# Fitting a minibinder to a STAS/SEC14 domain

A phenylalanine sits on a helix of our target, a STAS/SEC14 domain-containing protein from Cytophagales. Hydrophobic neighbours flank it, while nearby loops offer a tyrosine, a proline and several polar groups. Facing this site is a 74-residue minibinder with three helices.

Target sequence: MTNSFATAKNHKVLLKRKNIIVEHNKELNYVYLRWVGYQKEADIKESGEEILKIFKTMDCKDILNDNREVKGPWNTAADWTVNDWFPRMIDAGMQKFAWVFPDNIFAELSATKAMPDNELVKKFNSYNEAEAWLQE

Starting binder: SEEEKEKLMKRLRRDAKRLAKDLKNSKDPEERAMIIIELVLLVILYVYVSTNPDATEDDERKVIDKAFEILEDV

Modelled complex:
């Protein structure tokens, strides 16, 4: 069940690309990242730069990263994600990053490789658990 | 663990069915190429797990990481 794929009445679309939709949940004040399909390294990096740019303009410190619809591996972008993108997001004020992991085995392996070893980023298997953690 | 290995093998068989369906339905050449790469990786992982009973999850990840890097360069 993917209730997060339905249009939420309290979400505002911030960016829409072929590979990702970025929304703001105004009520709970987090940035929602919904990645869809196969993710090429170049597309991940471009989207990541746009997310960082958007995040810097917002009075928002939390992110819900939804990978449930991600297909295939993207591990060639994993080192960039953990070593370049996450540090810059932290410098920009990110406080909690709730990562809903995909069911696809290769996407899961890529997400595991991209997971930083810190307390700000946490893995979840469901949207509801991730959202609840952001509210703690 | 033998139970975790059997769960993984079942997951891979399920994913093979899904990938075959996706390939049949896909018309985008780049998407088709990724589906084919994914099928190759699935076979590699399946064989690796079947023939290496002592492999850890980290061993499995490293094999797949390397395979994908090679395939993506092609």
């Amino acid at each position: 069940m993917t209730n997060s794929f339905a249009t939420a009445k309290n979400h505002k679309v911030l960016l829409k690309r072929k590979n990702i939709i970025v929304e703001h949940n105004k009520e709970l004040n987090y940035v929602y990242l919904r990645w869809v399909g196969y993710q090429k390294e170049a597309d991940i990096k471009e989207s990541g730069e746009e997310i960082l740019k958007i995040f810097k303009t917002m009075d928002c410190k939390d992110i819900l990263n939804d990978n449930r619809e991600v297909k295939g591996p993207w591990n060639t972008a994993a080192d960039w994600t953990v070593n370049d993108w996450f540090p810059r997001m932290i410098d920009a004020g990110m406080q909690k990053f709730a990562w809903v992991f995909p069911d696809n085995i290769f996407a899961e392996l890529s997400a595991t490789k991209a997971m930083p070893d810190n307390e700000l980023v946490k893995k979840f298997n469901s949207y509801n658990e991730a959202e609840a953690w952001l509210q703690e | 663990s033998e139970e975790e290995k059997e769960k993984l093998m079942k997951r891979l068989r399920r994913d093979a069915k899904r990938l075959a369906k996706d390939l049949k339905n896909s018309k985008d050449p780049e998407e088709r190429a990724m589906i084919i790469i994914e099928l190759v990786l699935l076979v590699i992982l399946y064989v690796y797990v079947s023939t290496n009973p002592d492999a850890t999850e980290d061993d499995e990840r490293k094999v797949i990481d390397k395979a994908f890097e090679i395939l993506e360069d092609v």

That phenylalanine is the target's F106. All structures and binding outcomes here are computed, and none has been measured.

Each mutant is built on the best design so far and compared with it. Swaps are always in the binder, and the partners a binder residue touches are always in the target.

## 1. E30Y, L41Y and R61L

Problem: On helix 2, E30 forms a salt bridge with K40, and L41 rests on P73 and F106. On helix 3, R61 meets L109. How does this mutant's affinity compare?

Solution: It is predicted to fall short. Y30 lies against K40 without the charge pairing, while Y41 and L61 only graze the target. Looser packing may be the cost.

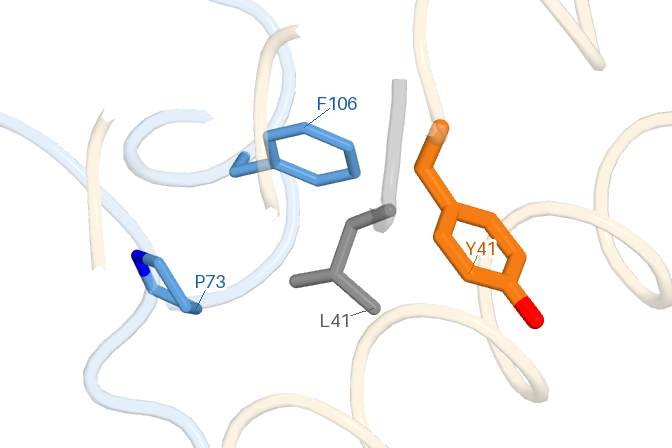
L41Y, with the old side chain in gray, the new one in orange and target residues P73 and F106 in blue. Each close-up shows one of several predicted models, with close polar atoms joined by dashes; the description keeps to bonds found in a majority of the models.

## 2. L8V, I35L and D65R

Problem: L8 touches I105, I35 touches Y38, and D65 on helix 3 engages N75 and K113. Is binding tighter or looser after these swaps?

Solution: Far looser, in the model. L35 keeps Y38, but V8 and R65 disengage. Reversing a charge that pairs with the target's K113 is a plausible cause.

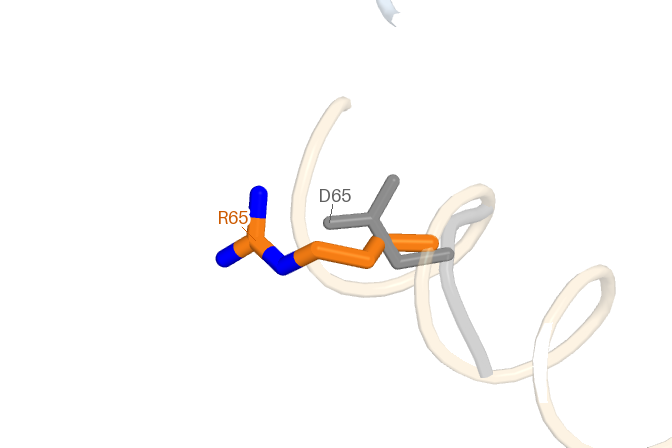
D65R, with the old binder laid onto the new pose.

## 3. R11Q and E38D

Problem: R11 on helix 1 contacts D103, I105 and E108. E38 on helix 2 hydrogen-bonds to the target's Y38 and N104. What happens to affinity?

Solution: Predicted affinity falls sharply. Q11 keeps only the D103 backbone bond, and D38 settles against P73, probably too short to reach its former partners.

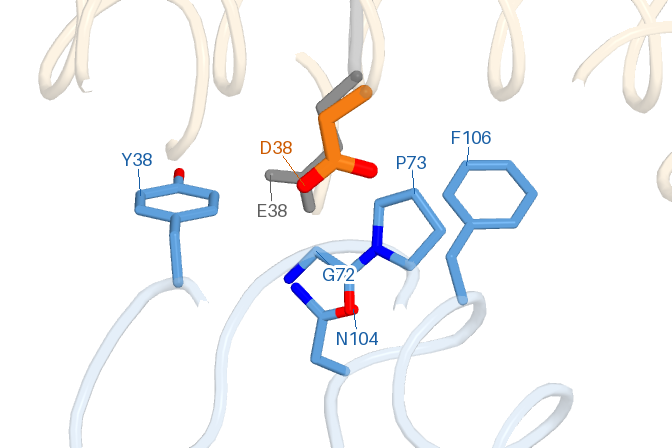
E38D among target residues Y38, G72, P73, N104 and F106.

## 4. I64E

Problem: I64 on helix 3 leans on F106 and L109. Does glutamate here compromise recognition?

Solution: No, predicted recognition is about the same, and the swap is not kept. E64 leaves F106 but still meets L109, perhaps through the nonpolar stem of its side chain.

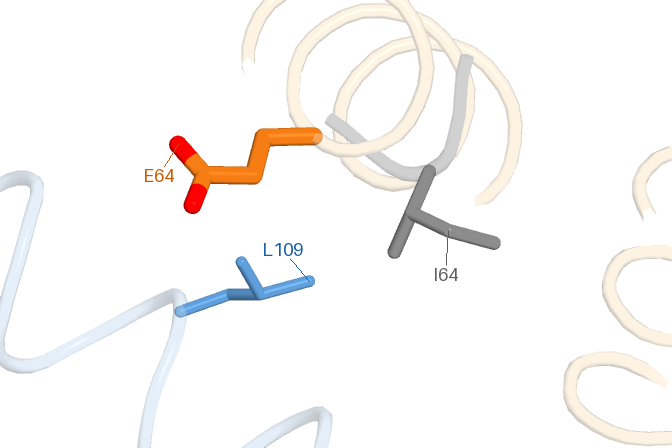
I64E beside target L109, with the old binder laid onto the new pose.

## 5. L41F

Problem: L41 sits against P73 and F106. Is phenylalanine likely to gain or lose affinity?

Solution: It is expected to lose. The ring only skims F106 and the binder shifts. Together with L41Y, this suggests that an aromatic ring fits poorly here.

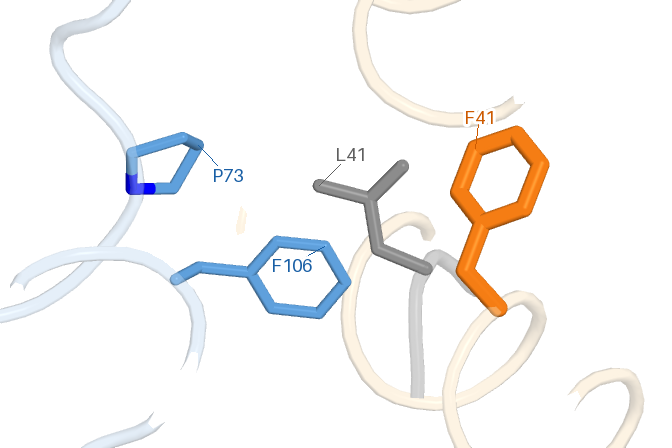
L41F beside target P73 and F106.

## 6. R11A, R18Y and L42M

Problem: R11 holds D103, I105 and E108, R18 grazes N104, and L42 touches F106. Would a colleague be right to expect weaker binding?

Solution: Yes, predicted binding is much weaker. M42 retains F106, but neither A11 nor Y18 has a lasting partner. Alanine probably lacks the reach and polarity that position 11 needs.

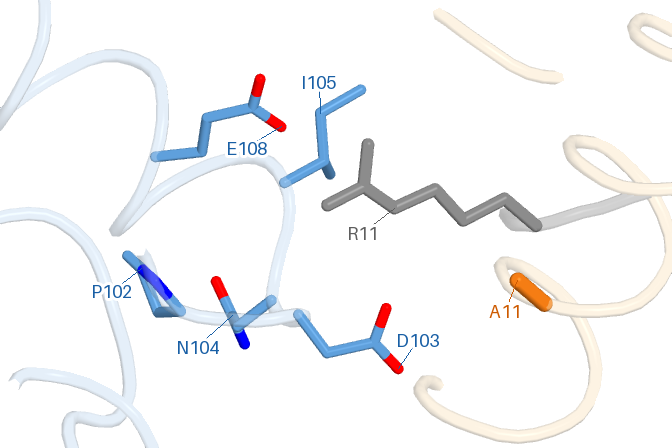
R11A facing target P102, D103, N104, I105 and E108.

## 7. D15E and E31I

Problem: D15 on helix 1 brushes I105, and E31 on helix 2 lies against Y38. How does this pair measure up?

Solution: Its computed affinity is lower, so the starting design stays. E15 merely brushes N104. I31 touches Y38 and K40, but the binder's E38 loses its hydrogen bond to Y38, which may outweigh the extra packing.

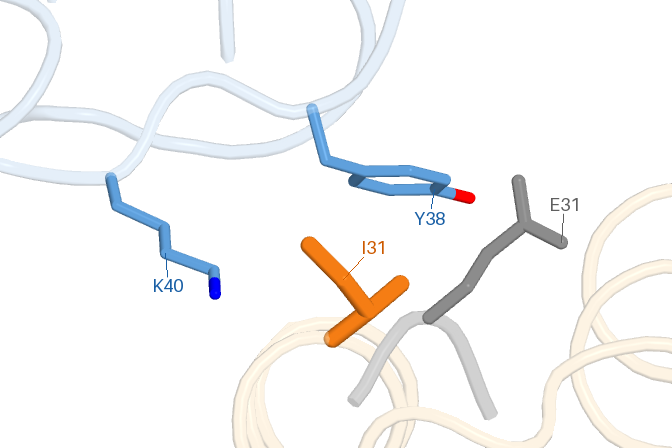
E31I beside target Y38 and K40.

## 8. D15N and E31D

Problem: Again the swaps replace D15, near I105, and E31, against Y38. Does the binder hold on more or less tightly?

Solution: More tightly, the prediction says, and both swaps carry forward. D31 keeps Y38, while N15 hydrogen-bonds to the backbone of D103 and I105. An amide can both donate and accept hydrogen bonds, which probably suits this backbone, though neither swap is tested alone.

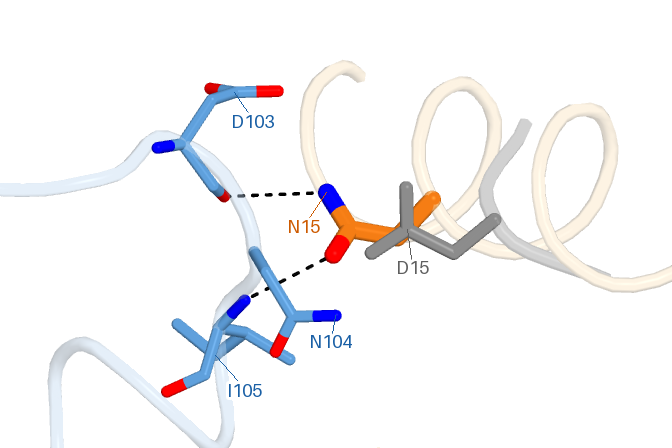
D15N facing target D103, N104 and I105.

## 9. R14L and F68V

Problem: R14 on helix 1 pairs with D103, and F68 on helix 3 covers P73, N75 and T76. Where does affinity go?

Solution: Modelled affinity falls. L14 loses the salt bridge, and the smaller V68 no longer reaches T76. Either loss could be responsible.

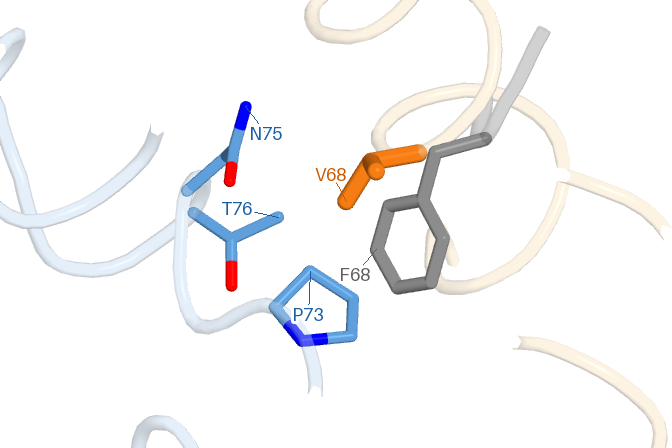
F68V beside target P73, N75 and T76.

## 10. N15H, E38T and L41W

Problem: N15 bonds to the backbone of D103 and I105, E38 bonds to Y38, G72 and N104, and L41 touches F106. Does recognition suffer?

Solution: Yes, severely in the prediction. The binder cannot be placed reliably, so there are no new contacts to interpret. Disturbing two polar anchors while adding a bulky ring may be too much.

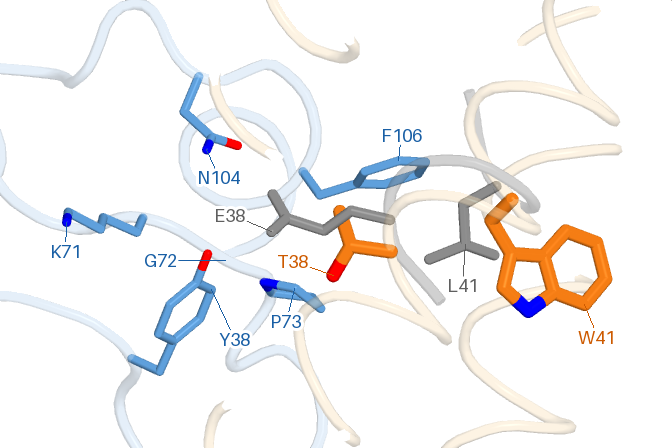
E38T and L41W with target Y38, K71, G72, P73, N104 and F106.

## 11. R11Q

Problem: R11 now forms salt bridges with D103 and E108 and also contacts P102 and I105. Should we expect a gain or a loss?

Solution: A gain in affinity is predicted, and the swap is kept. Q11 hydrogen-bonds to E108 and the D103 backbone and still touches I105, so hydrogen bonding seems to suffice without charge. This points to E38D as the trouble in mutant 3, although the background differs.

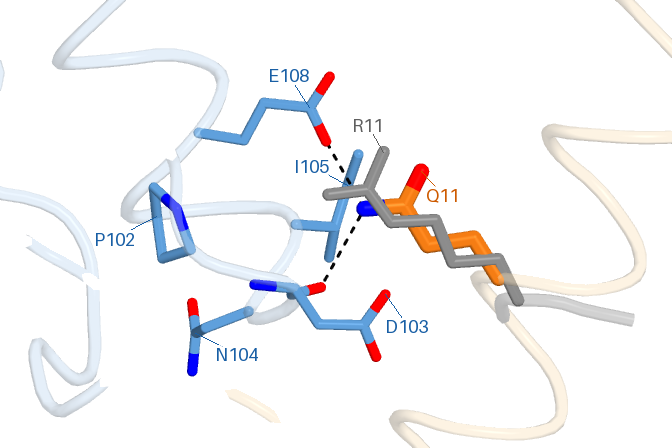
R11Q facing target P102, D103, N104, I105 and E108.

## 12. I35T, V63L and F68L

Problem: I35 now only grazes Y38, V63 has no stable partner, and F68 rests on P73. Is it true that this mutant binds more poorly?

Solution: No, computed binding is comparable, and the swaps are set aside. T35 hydrogen-bonds to Y38, L68 touches P73 and F106, and L63 stays out of contact. The binder's E38 loses some packing, possibly cancelling the gains.

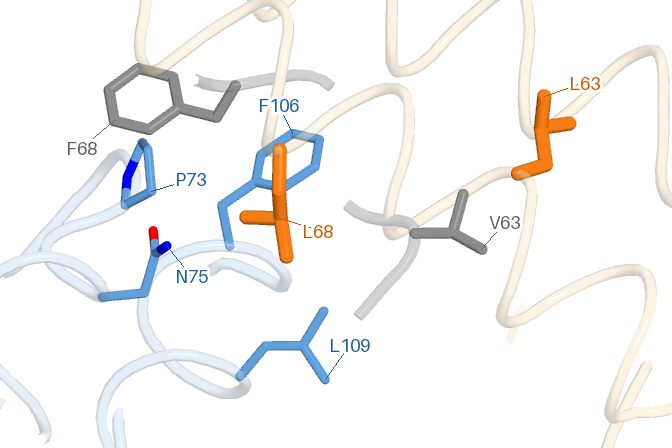
F68L and V63L with target P73, N75, F106 and L109.

## 13. E30Y, I35T and E38Q

Problem: Along helix 2, E30 pairs with K40, I35 skims Y38, and E38 bonds to Y38, G72 and N104. How does this mutant compare with the best design so far?

Solution: It is predicted to bind better, and all three swaps stay. Y30 lies against K40, T35 bonds to Y38, and Q38 keeps the bonds to Y38 and N104. Glutamine may help by offering glutamate's reach without a charge beside F106, but the credit cannot be divided.

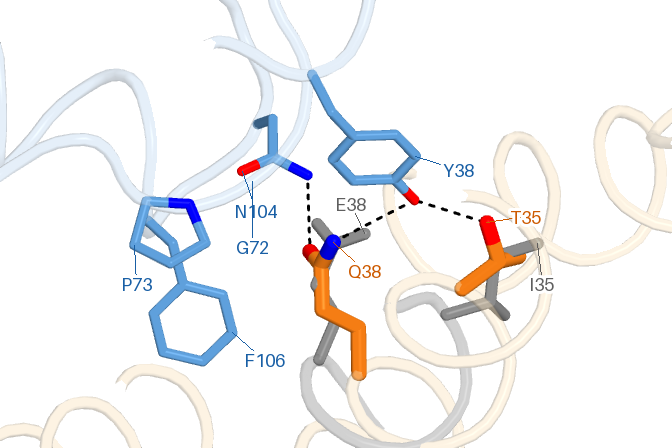
E38Q and I35T among target Y38, G72, P73, N104 and F106.

## 14. Q11R, Y30H and F68L

Problem: Q11 contacts D103, I105 and E108, Y30 meets K40, and F68 now spans P73, N75, F106 and L109. Is the grip stronger or weaker?

Solution: Weaker, according to the model. R11 regains its salt bridges, but H30 hardly reaches K40 and L68 misses L109. Both the smaller side chains and the reversal of R11Q may contribute.

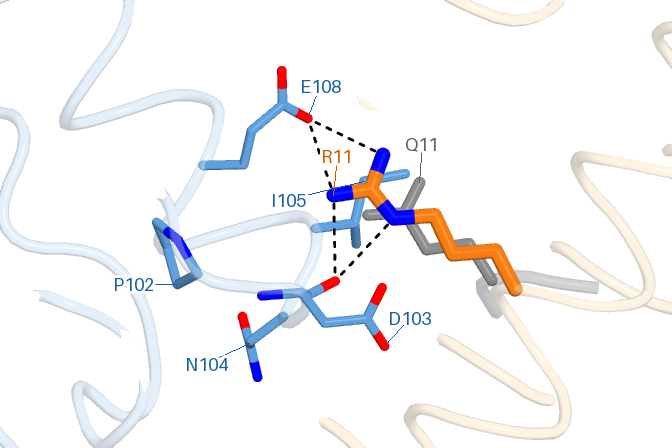
Q11R facing target P102, D103, N104, I105 and E108.

## 15. L12V, N15I and Y30D

Problem: L12 touches I105, N15 bonds to D103 and I105, and Y30 rests on K40. What do these swaps do to affinity?

Solution: Predicted affinity drops steeply, and no dependable pose emerges to explain why. Isoleucine's side chain cannot make the hydrogen bonds of N15, so that swap is one suspect.

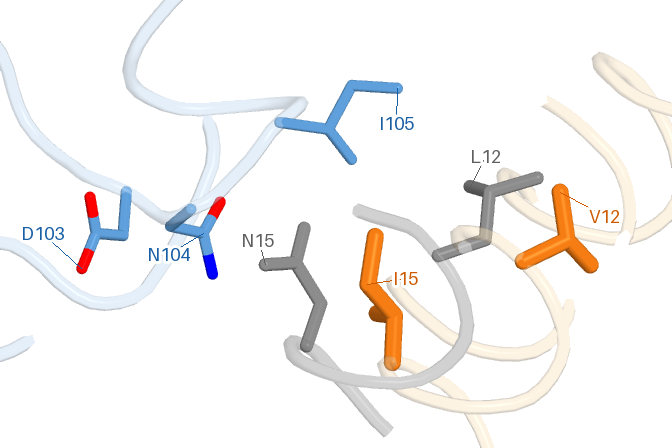
N15I and L12V with target D103, N104 and I105.

## 16. Q11M and F68E

Problem: Q11 hydrogen-bonds to D103 and E108, while F68 covers P73, N75, F106 and L109. Is recognition compromised?

Solution: Yes, heavily, by the computed result. M11 retains only I105. E68 bonds to N75 but loses L109 and brings a charge to a largely hydrophobic patch. Both changes plausibly hurt.

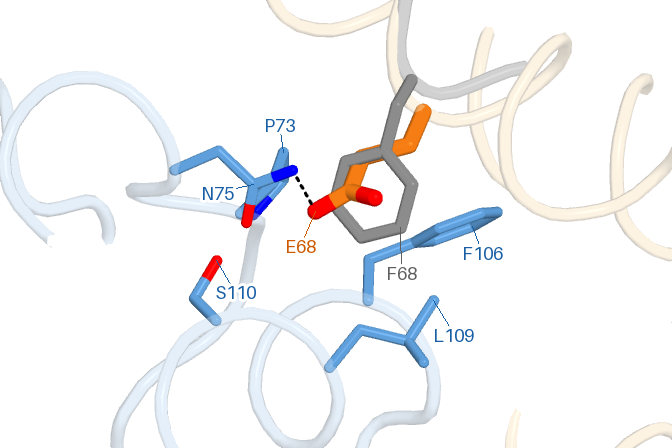
F68E among target P73, N75, F106, L109 and S110.

## 17. L45A

Problem: L45 on helix 2 makes only glancing contact with F106. Is alanine likely to raise or lower affinity?

Solution: It is predicted to lower it. A45 loses touch with the target, and T35 loses its backbone bond to Y38. These small changes explain little, though leucine may support the surrounding packing.

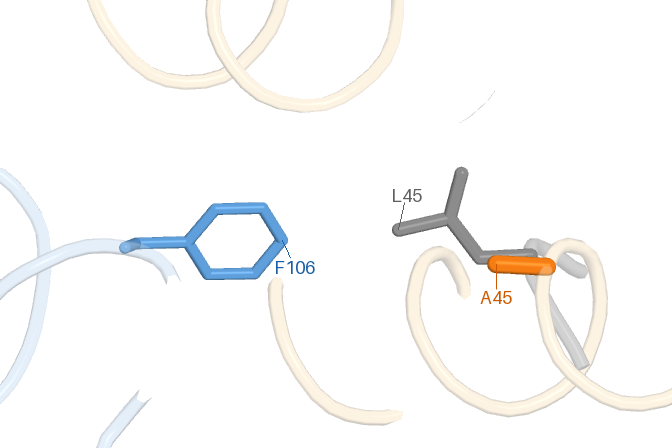
L45A near target F106.

## 18. A16V

Problem: A16 on helix 1 has no lasting contact with the target. Would a colleague be right to bet on poorer binding?

Solution: No, predicted binding is comparable, probably because V16 also stays clear of the target. The swap is not kept.

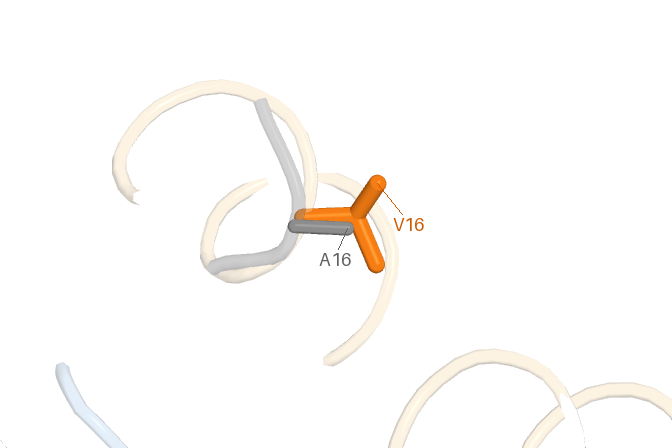
A16V on the binder.

## What this target wants

The best design overall is mutant 13, which carries R11Q, D15N, E30Y, E31D, I35T and E38Q. It is predicted to bind far better than the start, with a confidently modelled interface.

Final binder: SEEEKEKLMKQLRRNAKRLAKDLKNSKDPYDRAMTIIQLVLLVILYVYVSTNPDATEDDERKVIDKAFEILEDV

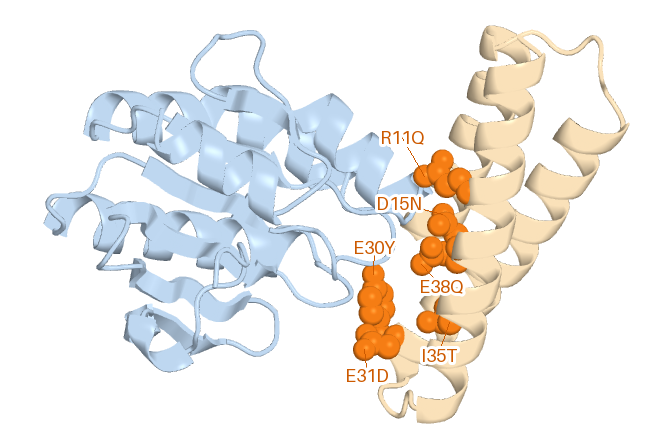
The final complex, with the target in pale blue, the binder in pale orange and side chains that differ from the start as orange spheres.

The predictions favor neutral amides facing the target's D103 to I105 stretch: glutamine at binder position 11, asparagine at 15 and glutamine at 38, with R14 supplying a salt bridge to D103. On helix 2, the favored design also meets the target's Y38 with T35 and D31, and its K40 with Y30. Of the retained swaps, only R11Q is shown to help on its own.

Around the target's F106 and P73, the predictions favor hydrophobic side chains: leucines at binder positions 41, 42 and 45, and a large one such as phenylalanine at 68. They argue against an aromatic ring at 41 or alanine at 45. More tentatively, since these swaps come in combinations, they also disfavor shortening 38, removing the hydrogen-bonding groups at 11 or 15, reversing the charge at 65 and placing a charge at 68.